Reading the mutations in a minibinder for a Negativicutes helical domain

The starting design is a 65-residue minibinder that rests two helices against its target, a predicted alpha-helical domain with a conserved ER motif from Negativicutes. All structures and binding effects here are computed estimates, not measurements.

Target sequence: MDSLSVSKLNRLYWLGRYYERLSTTLSYLWDWYDVMIDGEINYPDFCRKLSIDCCYKDDKDFMHNYVFDKNNPDSLRTVADAMLGNGMVLREIIGSRTLAYLELAVMGMKSAEESDSPTLPLQRVIDFIMAFRGSYDDMIDDENVRNIIKCAAGVERLSLYLRLGWHLDSVKSEIGKLMKRMNRTSLQPSHASLQVLLSAQNPETPEERKKLLDAAENLFVV

Starting binder: SDEEPPLLADKFLEIINRLRASDLSQEDKSKIMAEVVKAINEGGTAEEVFELFERLHRRYERENQ

Predicted starting complex, target first:
């Protein structure tokens, strides 16, 4: 196996983290587009759970600017731009067709920002991310590369579930997927994180969630 | 550490390193890891999990010879 440079490994890992962050966070917020028509969304609680600054004026401001503001370092648009940036550096490794799905996702974000009804173009963003995910085995020949991206996405999904208190009955399953995939990558796991994660159960308390979250975020030395 | 019981993380890392170095196919490595993770989830001790790995690894190596 030819060694993957430290820089490329880092880029692959964060490509996986960012694409999953974009798609899973959009999925979490999806119902909020309907809720804010008839009621209030709890965006201050969301900001607290994700440890981001809550500098929004109201529901409408949050749903627009958290999602689309390219000058906000916490926004989903910034996440999407970072995703594409890593994909562009990785073009020769992931292939041009795989990269095109990331480009289309960012174009979808721009379209949705301009739309009076953003849920349709945002659904296309999710669809292009799913197409990117579905292209791995066909477009990326290198097993190490494919599995680094998949491991990083798994870490992100696990982290979001723990932060948001969402799908907590799936935490053990998500950990198991990471444990089964790890040997197919050159990623270096942390012994301390493994010690916590290998015996984990689905968390029932905020303290258990925080312990698992810290372990998940530190699982790989990248 | 030196005075504590064997940790599951120690044995798991050894299993990972052994499989990374192994000539077994990706499919066979996946089957071994699925059994190892299953045993962990069922409460296997570090020693029980590592003994399971040793048996599976030898079996798959023999079948590929």
């Amino acid at each position: 196996m030819d060694s993957l440079s430290v820089s490329k490994l880092n880029r692959l890992y964060w490509l996986g983290r960012y694409y999953e962050r974009l798609s899973t966070t959009l999925s979490y917020l999806w119902d909020w587009y309907d809720v804010m028509i008839d009621g209030e969304i709890n965006y201050p609680d969301f900001c607290r759970k994700l440890s981001i600054d809550c500098c929004y004026k109201d529901d409408k401001d949050f749903m627009h600017n958290y999602v689309f503001d390219k000058n906000n370092p916490d926004s989903l648009r910034t996440v999407a731009d970072a995703m594409l940036g890593n994909g562009m550096v990785l073009r020769e490794i992931i292939g041009s067709r795989t990269l095109a799905y990331l480009e289309l996702a960012v174009m979808g974000m721009k379209s949705a920002e301009e739309s009076d009804s953003p849920t349709l173009p945002l659904q296309r963003v999710i669809d292009f991310i799913m197409a990117f995910r579905g292209s791995y085995d066909d477009m990326i020949d290198d097993e190490n590369v494919r599995n680094i991206i998949k491991c990083a996405a798994g870490v992100e999904r696990l982290s979001l579930y723990l932060r948001l208190g969402w799908h907590l009955d799936s935490v053990k399953s998500e950990i198991g997927k990471l444990m089964k995939r790890m040997n197919r990558t050159s990623l270096q796991p942390s012994h301390a994180s493994l010690q916590v994660l290998l015996s984990a159960q689905n968390p029932e308390t905020p303290e258990e969630r925080k312990k698992l979250l810290d372990a998940a975020e530190n699982l790989f030395v990248v | 550490s030196d005075e504590e019981p064997p940790l599951l993380a120690d044995k798991f890392l050894e299993i990972i390193n052994r499989l990374r170095a192994s000539d077994l196919s990706q499919e066979d490595k996946s089957k071994i890891m699925a059994e190892v993770v299953k045993a962990i989830n069922e409460g296997g001790t570090a020693e029980e999990v590592f003994e399971l790995f040793e048996r599976l690894h030898r079996r798959y190596e023999r079948e590929n010879q």

The binder's first helix lies along the target from Met179 to Leu198, across helical and loop residues. Its second helix meets target Glu143, Lys172, Met179, Lys180, Arg184 and Leu198. Below, residues numbered 100 or higher belong to the target, and the rest to the binder. Each mutant is made from, and compared with, the current lead, meaning the best design so far.

Mutant 1. What happens to predicted binding when valine 37 changes to aspartate? Result: It falls sharply. Val37, in the second helix, sits against target Met179 and Lys180, whereas the mutant has no reliable placement. A charge is probably costly to bury beside methionine, even with a lysine nearby.

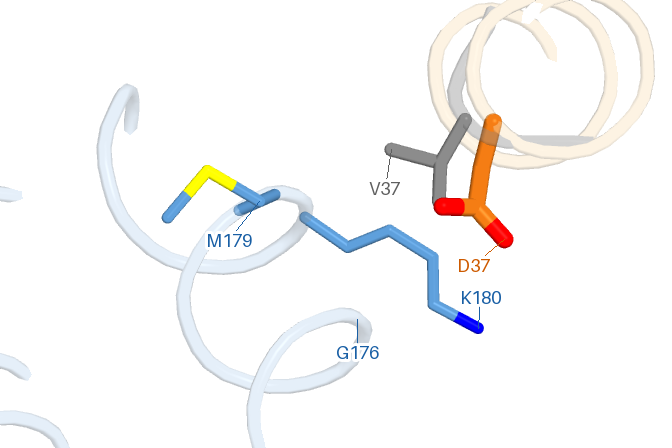
Valine 37 to aspartate near target Gly176, Met179 and Lys180, with the old side chain gray, the new one orange and the target blue. Dashes in these pictures mark polar contacts in a single prediction; the text follows the consensus of the predictions, so the two can differ.

Mutant 2. Before glutamine 26 to tyrosine goes on an order sheet, is it expected to hurt binding? Result: Yes, predicted binding suffers. Gln26, in the second helix, touches target Glu143, while Tyr26 leans on Arg184 instead. The bulky ring seems a poor trade for a flexible polar side chain among these charged residues.

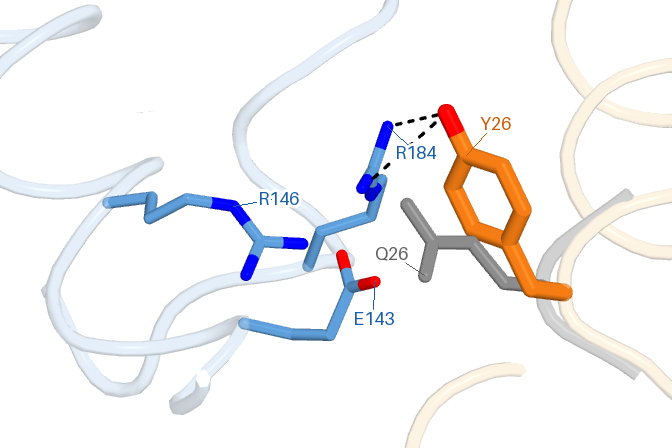
Glutamine 26 to tyrosine, with target Glu143, Arg146 and Arg184.

Mutant 3. What, in brief, is the predicted effect of arginine 20 to alanine with valine 37 to alanine? Result: A steep decline. Arg20, in the first helix, hydrogen bonds to the target loop's backbone at Thr185 and Leu187, and Val37 covers Met179 and Lys180. Alanine cannot make those side-chain bonds and offers less nonpolar surface. No dependable complex emerges, and either mutation could be responsible.

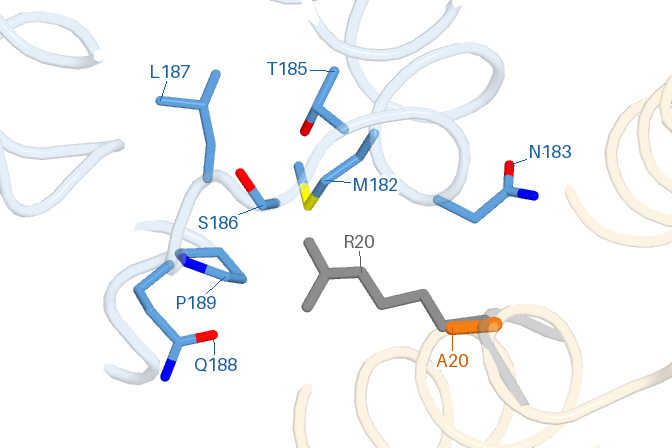
Arginine 20 to alanine, overlaid on the earlier pose beside the target stretch from Met182 to Pro189.

Mutant 4. With aspartate 2 to glutamate and aspartate 10 to serine, is modelled binding tighter or looser? Result: Tighter, and this becomes the current lead. Position 2, in the opening loop, has no lasting target contact before or after. Ser10, in the first helix, keeps the hydrogen bond that Asp10 makes to target His191, so that bond apparently needs no charge. These contacts neither explain the gain nor show which mutation supplies it.

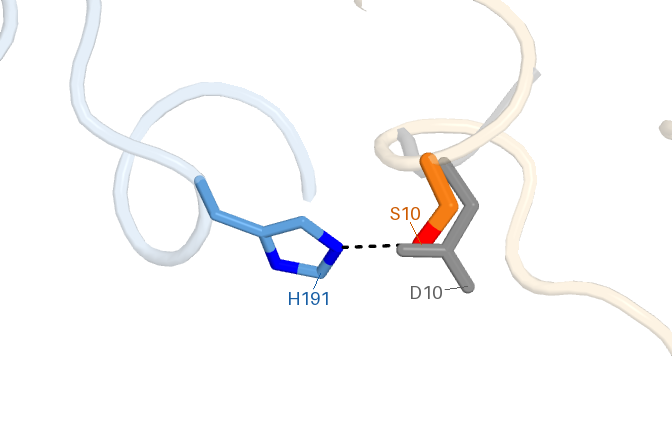
Aspartate 10 to serine, with target His191.

Mutant 5. Which way does predicted binding move with arginine 20 to valine and glutamine 26 to aspartate? Result: Far downward. In the current lead, Arg20 hydrogen bonds to the target backbone at Met182, Thr185 and Leu187, and Gln26 touches Glu143. The mutant's position is uncertain. Valine's side chain cannot donate those bonds, and aspartate may repel Glu143, but the effects cannot be separated.

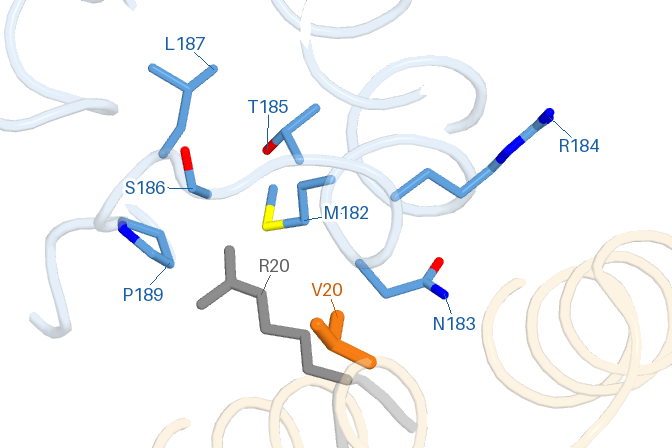
Arginine 20 to valine, overlaid on the earlier pose near target Met182, Thr185, Ser186 and Leu187.

Mutant 6. What happens to predicted binding when alanine 9 changes to isoleucine? Result: It drops a long way. Ala9, in the first helix, nestles against target His191, Leu194 and Gln195. With isoleucine there is no trustworthy docking, which suggests too little room for a branched side chain.

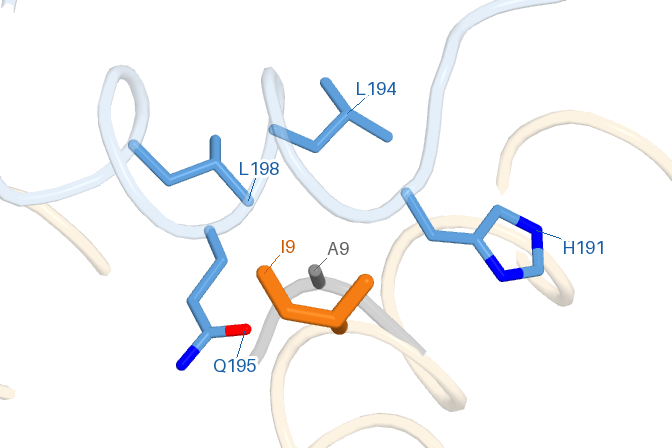
Alanine 9 to isoleucine, with target His191, Leu194, Gln195 and Leu198.

Mutant 7. Is alanine 9 to valine expected to hurt binding? Result: Yes, predicted binding suffers badly. Val9 keeps target Leu194 and Gln195 but loses His191. The Ser10 hydrogen bond to His191 goes too, as do Leu13's contact with Pro189 and Ile16's with Met182. Arg20 gains Asn183 and Gln26 gains Arg184, without making up the loss. The added bulk seems to nudge the first helix off its seat.

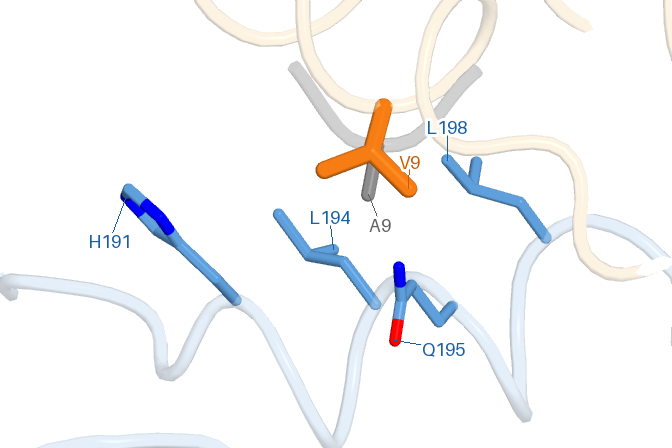
Alanine 9 to valine, with target His191, Leu194, Gln195 and Leu198.

Mutant 8. How would you sum up the predicted effect of leucine 8 to serine with leucine 19 to isoleucine? Result: A severe decline. Within the first helix, Leu8 lies against target Leu198 and Leu19 against Asn183. The mutant finds no convincing fit. Serine gives up nonpolar surface and isoleucine branches closer to the backbone, so either may matter.

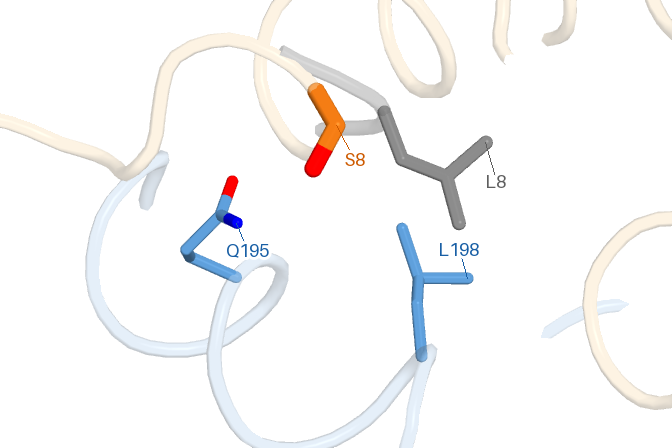
Leucine 8 to serine, overlaid on the earlier pose near target Gln195 and Leu198.

Mutant 9. Does alanine 9 to serine give tighter or looser modelled binding? Result: Much looser. Ala9's fit against target His191, Leu194 and Gln195 gives way to an uncertain arrangement. Serine is only a little larger, so burying its hydroxyl may be the problem. Taken with valine and isoleucine, this suggests a spot for something both tiny and nonpolar.

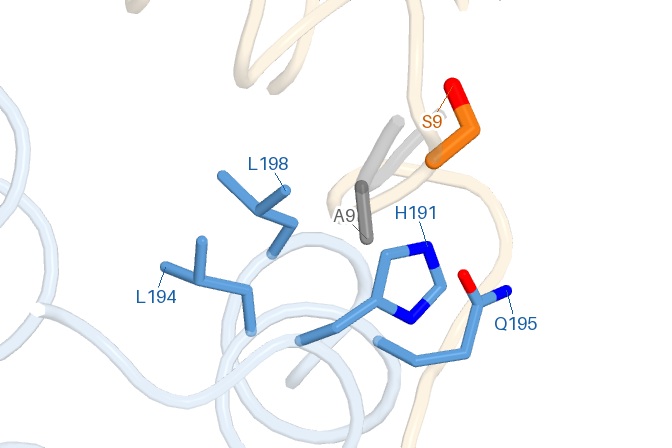
Alanine 9 to serine, overlaid on the earlier pose near target His191, Leu194, Gln195 and Leu198.

Mutant 10. Where does predicted binding go with phenylalanine 12 to valine and methionine 33 to leucine? Result: Steeply downward. Phe12, in the first helix, spans a nonpolar target patch of Met179, Met182, Leu194 and Leu198. Met33, in the second, rests on Lys180. The mutant cannot be placed with confidence. Valine is probably too small to cover the patch, though Leu33 may contribute.

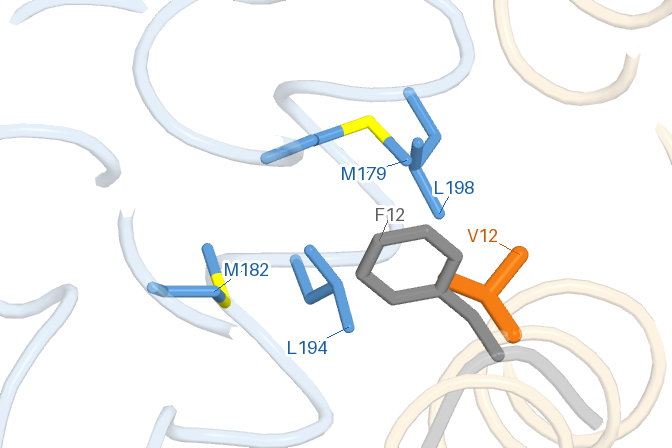
Phenylalanine 12 to valine, with target Met179, Met182, Leu194 and Leu198.

Mutant 11. What happens to predicted binding with leucine 8 to serine and serine 30 to aspartate? Result: It falls heavily. Ser30, in the second helix, only grazes target Arg184, and Asp30 forms a salt bridge with it. Ala9 gains a backbone hydrogen bond to Gln195, and Arg20 gains contact with Asn183. However, Ser8 merely brushes Gln195 and Leu198, and Ile40 loses Leu198 as well. Lost cover of Leu198 plausibly outweighs the polar gains, though neither mutation is tested alone.

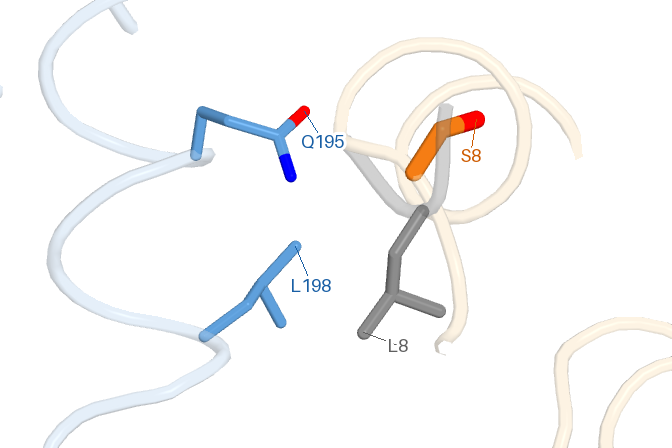
Leucine 8 to serine, with target Gln195 and Leu198.

Mutant 12. Would leucine 13 to phenylalanine be expected to harm binding? Result: Yes, predicted binding weakens. Leu13, in the first helix, fits against target Pro189, His191 and Leu194. Phe13 keeps Pro189 and Leu194 but loses His191, while Phe12 loses Met182 and Arg20 gains Asn183. Both side chains are nonpolar, so the ring's size and shape are the likely trouble.

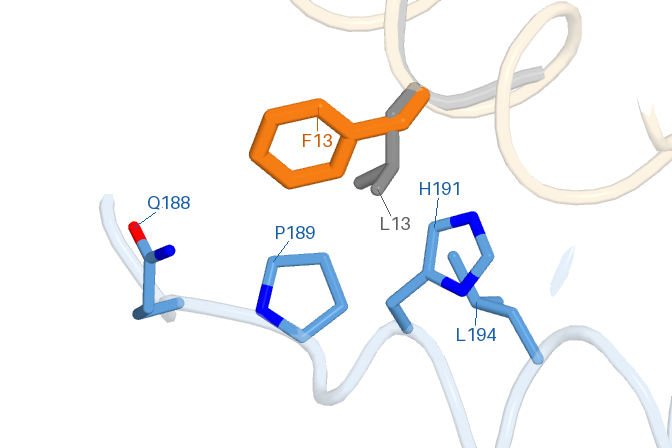
Leucine 13 to phenylalanine, with target Gln188, Pro189, His191 and Leu194.

Mutant 13. What, in short, is the predicted consequence of phenylalanine 12 to leucine with isoleucine 40 to leucine? Result: A large decline. Phe12 and the second helix's Ile40 both meet target Leu198, with Phe12 covering the wider nonpolar patch too. No reliable complex remains. Staying nonpolar is apparently not enough, although the blame cannot be assigned to one position.

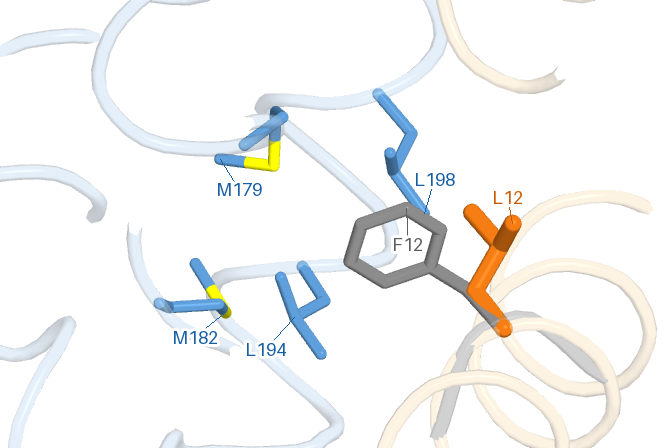
Phenylalanine 12 to leucine, overlaid on the earlier pose near target Met179, Met182, Leu194 and Leu198.

Mutant 14. With phenylalanine 12 to tyrosine and isoleucine 16 to lysine, is modelled binding tighter or looser? Result: Far looser. In the current lead, Phe12 covers the nonpolar patch and Ile16, a helical turn away, touches target Met182 and Asn183. The mutant docks differently, with Tyr12 against Ala100, Leu104 and Met107, and Lys16 in a salt bridge with Glu103. Together, the added hydroxyl and charge probably make this face too polar for its original site.

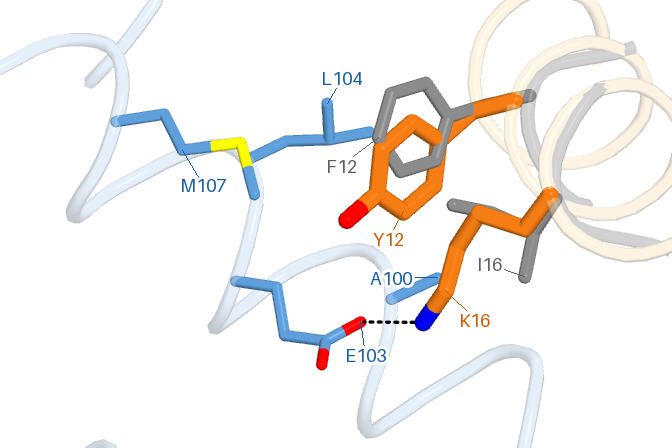
Phenylalanine 12 to tyrosine and isoleucine 16 to lysine, with the binders superimposed near target Ala100, Glu103, Leu104 and Met107.

Mutant 15. In which direction does asparagine 41 to glutamine move predicted binding? Result: Upward, making this the current lead. Asn41, in the second helix, simply touches target Lys172. Gln41 keeps that contact and adds hydrogen bonding, both to the lysine's backbone and through its own. Val37 gains Gly176 and Arg20 gains Asn183, while Phe12 loses Met182. The extra carbon probably gives the amide the reach it needs.

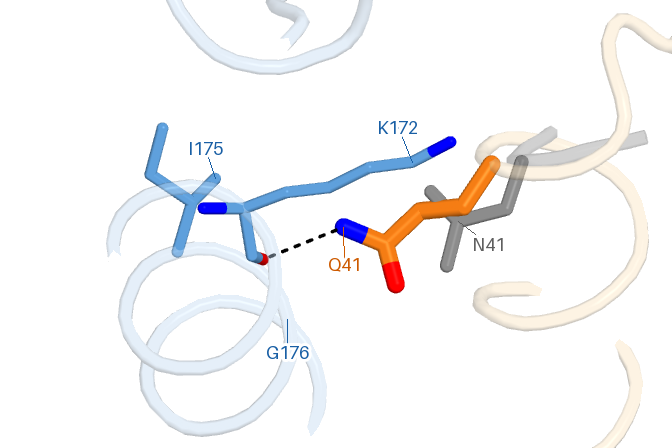
Asparagine 41 to glutamine, with target Lys172, Ile175 and Gly176.

Mutant 16. What happens to predicted binding with alanine 9 to glutamate and phenylalanine 12 to methionine? Result: It goes down greatly. Ala9 sits against target His191, Leu194 and Gln195, its backbone hydrogen bonded to Gln195, while Phe12 covers Met179, Leu194 and Leu198. The mutant has no credible placement. A large, charged residue at position 9 could be enough, given the earlier mutants there, so methionine's own effect is unknown.

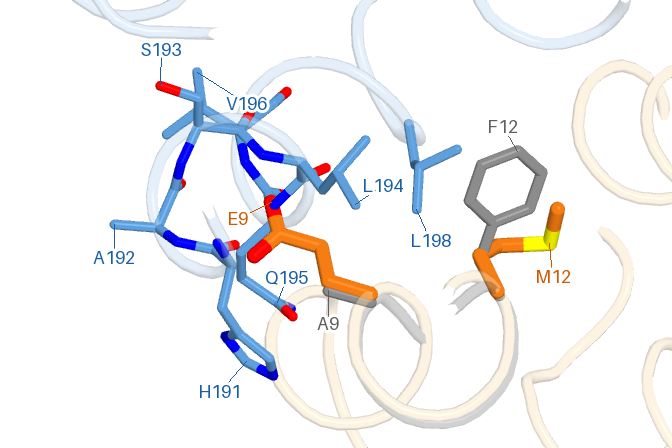
Alanine 9 to glutamate and phenylalanine 12 to methionine, overlaid on the earlier pose beside the target stretch from His191 to Leu198.

Mutant 17. Is alanine 34 to phenylalanine expected to hurt binding? Result: No, it is predicted to be essentially neutral, and the current lead stays. Ala34, in the second helix, scarcely reaches target Lys180, while Phe34 lies against it. There seems to be room for a ring here, but the added contact brings no clear benefit.

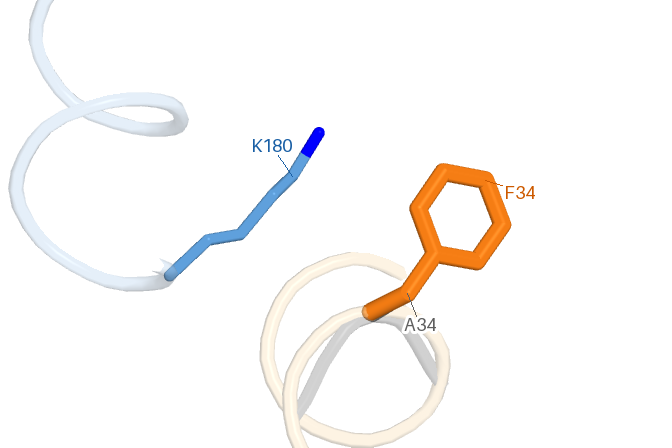
Alanine 34 to phenylalanine, with target Lys180.

The best design overall is mutant 15, which carries aspartate 2 to glutamate, aspartate 10 to serine and asparagine 41 to glutamine. Its interface is modelled with confidence, and it is predicted to bind better than the starting design.

Final binder: SEEEPPLLASKFLEIINRLRASDLSQEDKSKIMAEVVKAIQEGGTAEEVFELFERLHRRYERENQ

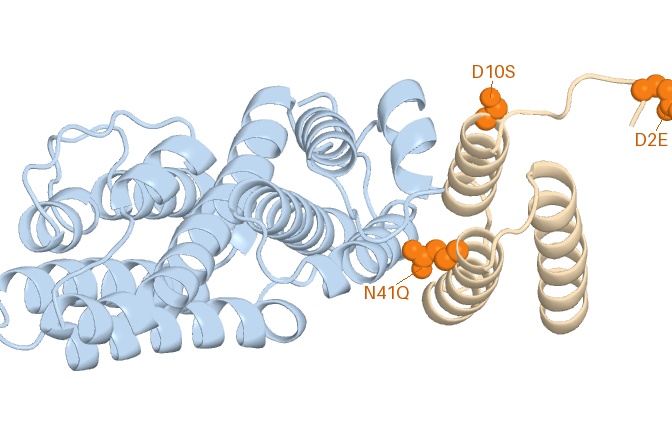
The final complex, with the target pale blue, the binder pale orange and side chains that differ from the start as orange spheres.

For this target, the predictions favor a closely fitted nonpolar face. The clearest cases are tiny Ala9 against target His191, Leu194 and Gln195, Leu13 beside Pro189, and uncharged Val37 over Met179 and Lys180. They also favor keeping aromatic Phe12 on Met179, Leu194 and Leu198, with nonpolar Leu8, Ile16 and Ile40 around it, though these positions change only in paired mutations.

Around that face, the predictions favor polar side chains of suitable reach: Gln41 at target Lys172, Gln26 near Glu143 and, on evidence from pairs, Ser10 at His191 and Arg20 along the loop backbone. They argue against bulk or polarity at position 9, a charge at 37, and rings at 13 or 26. A new salt bridge or added contact is no assurance of better predicted binding, especially when the nonpolar fit is disturbed.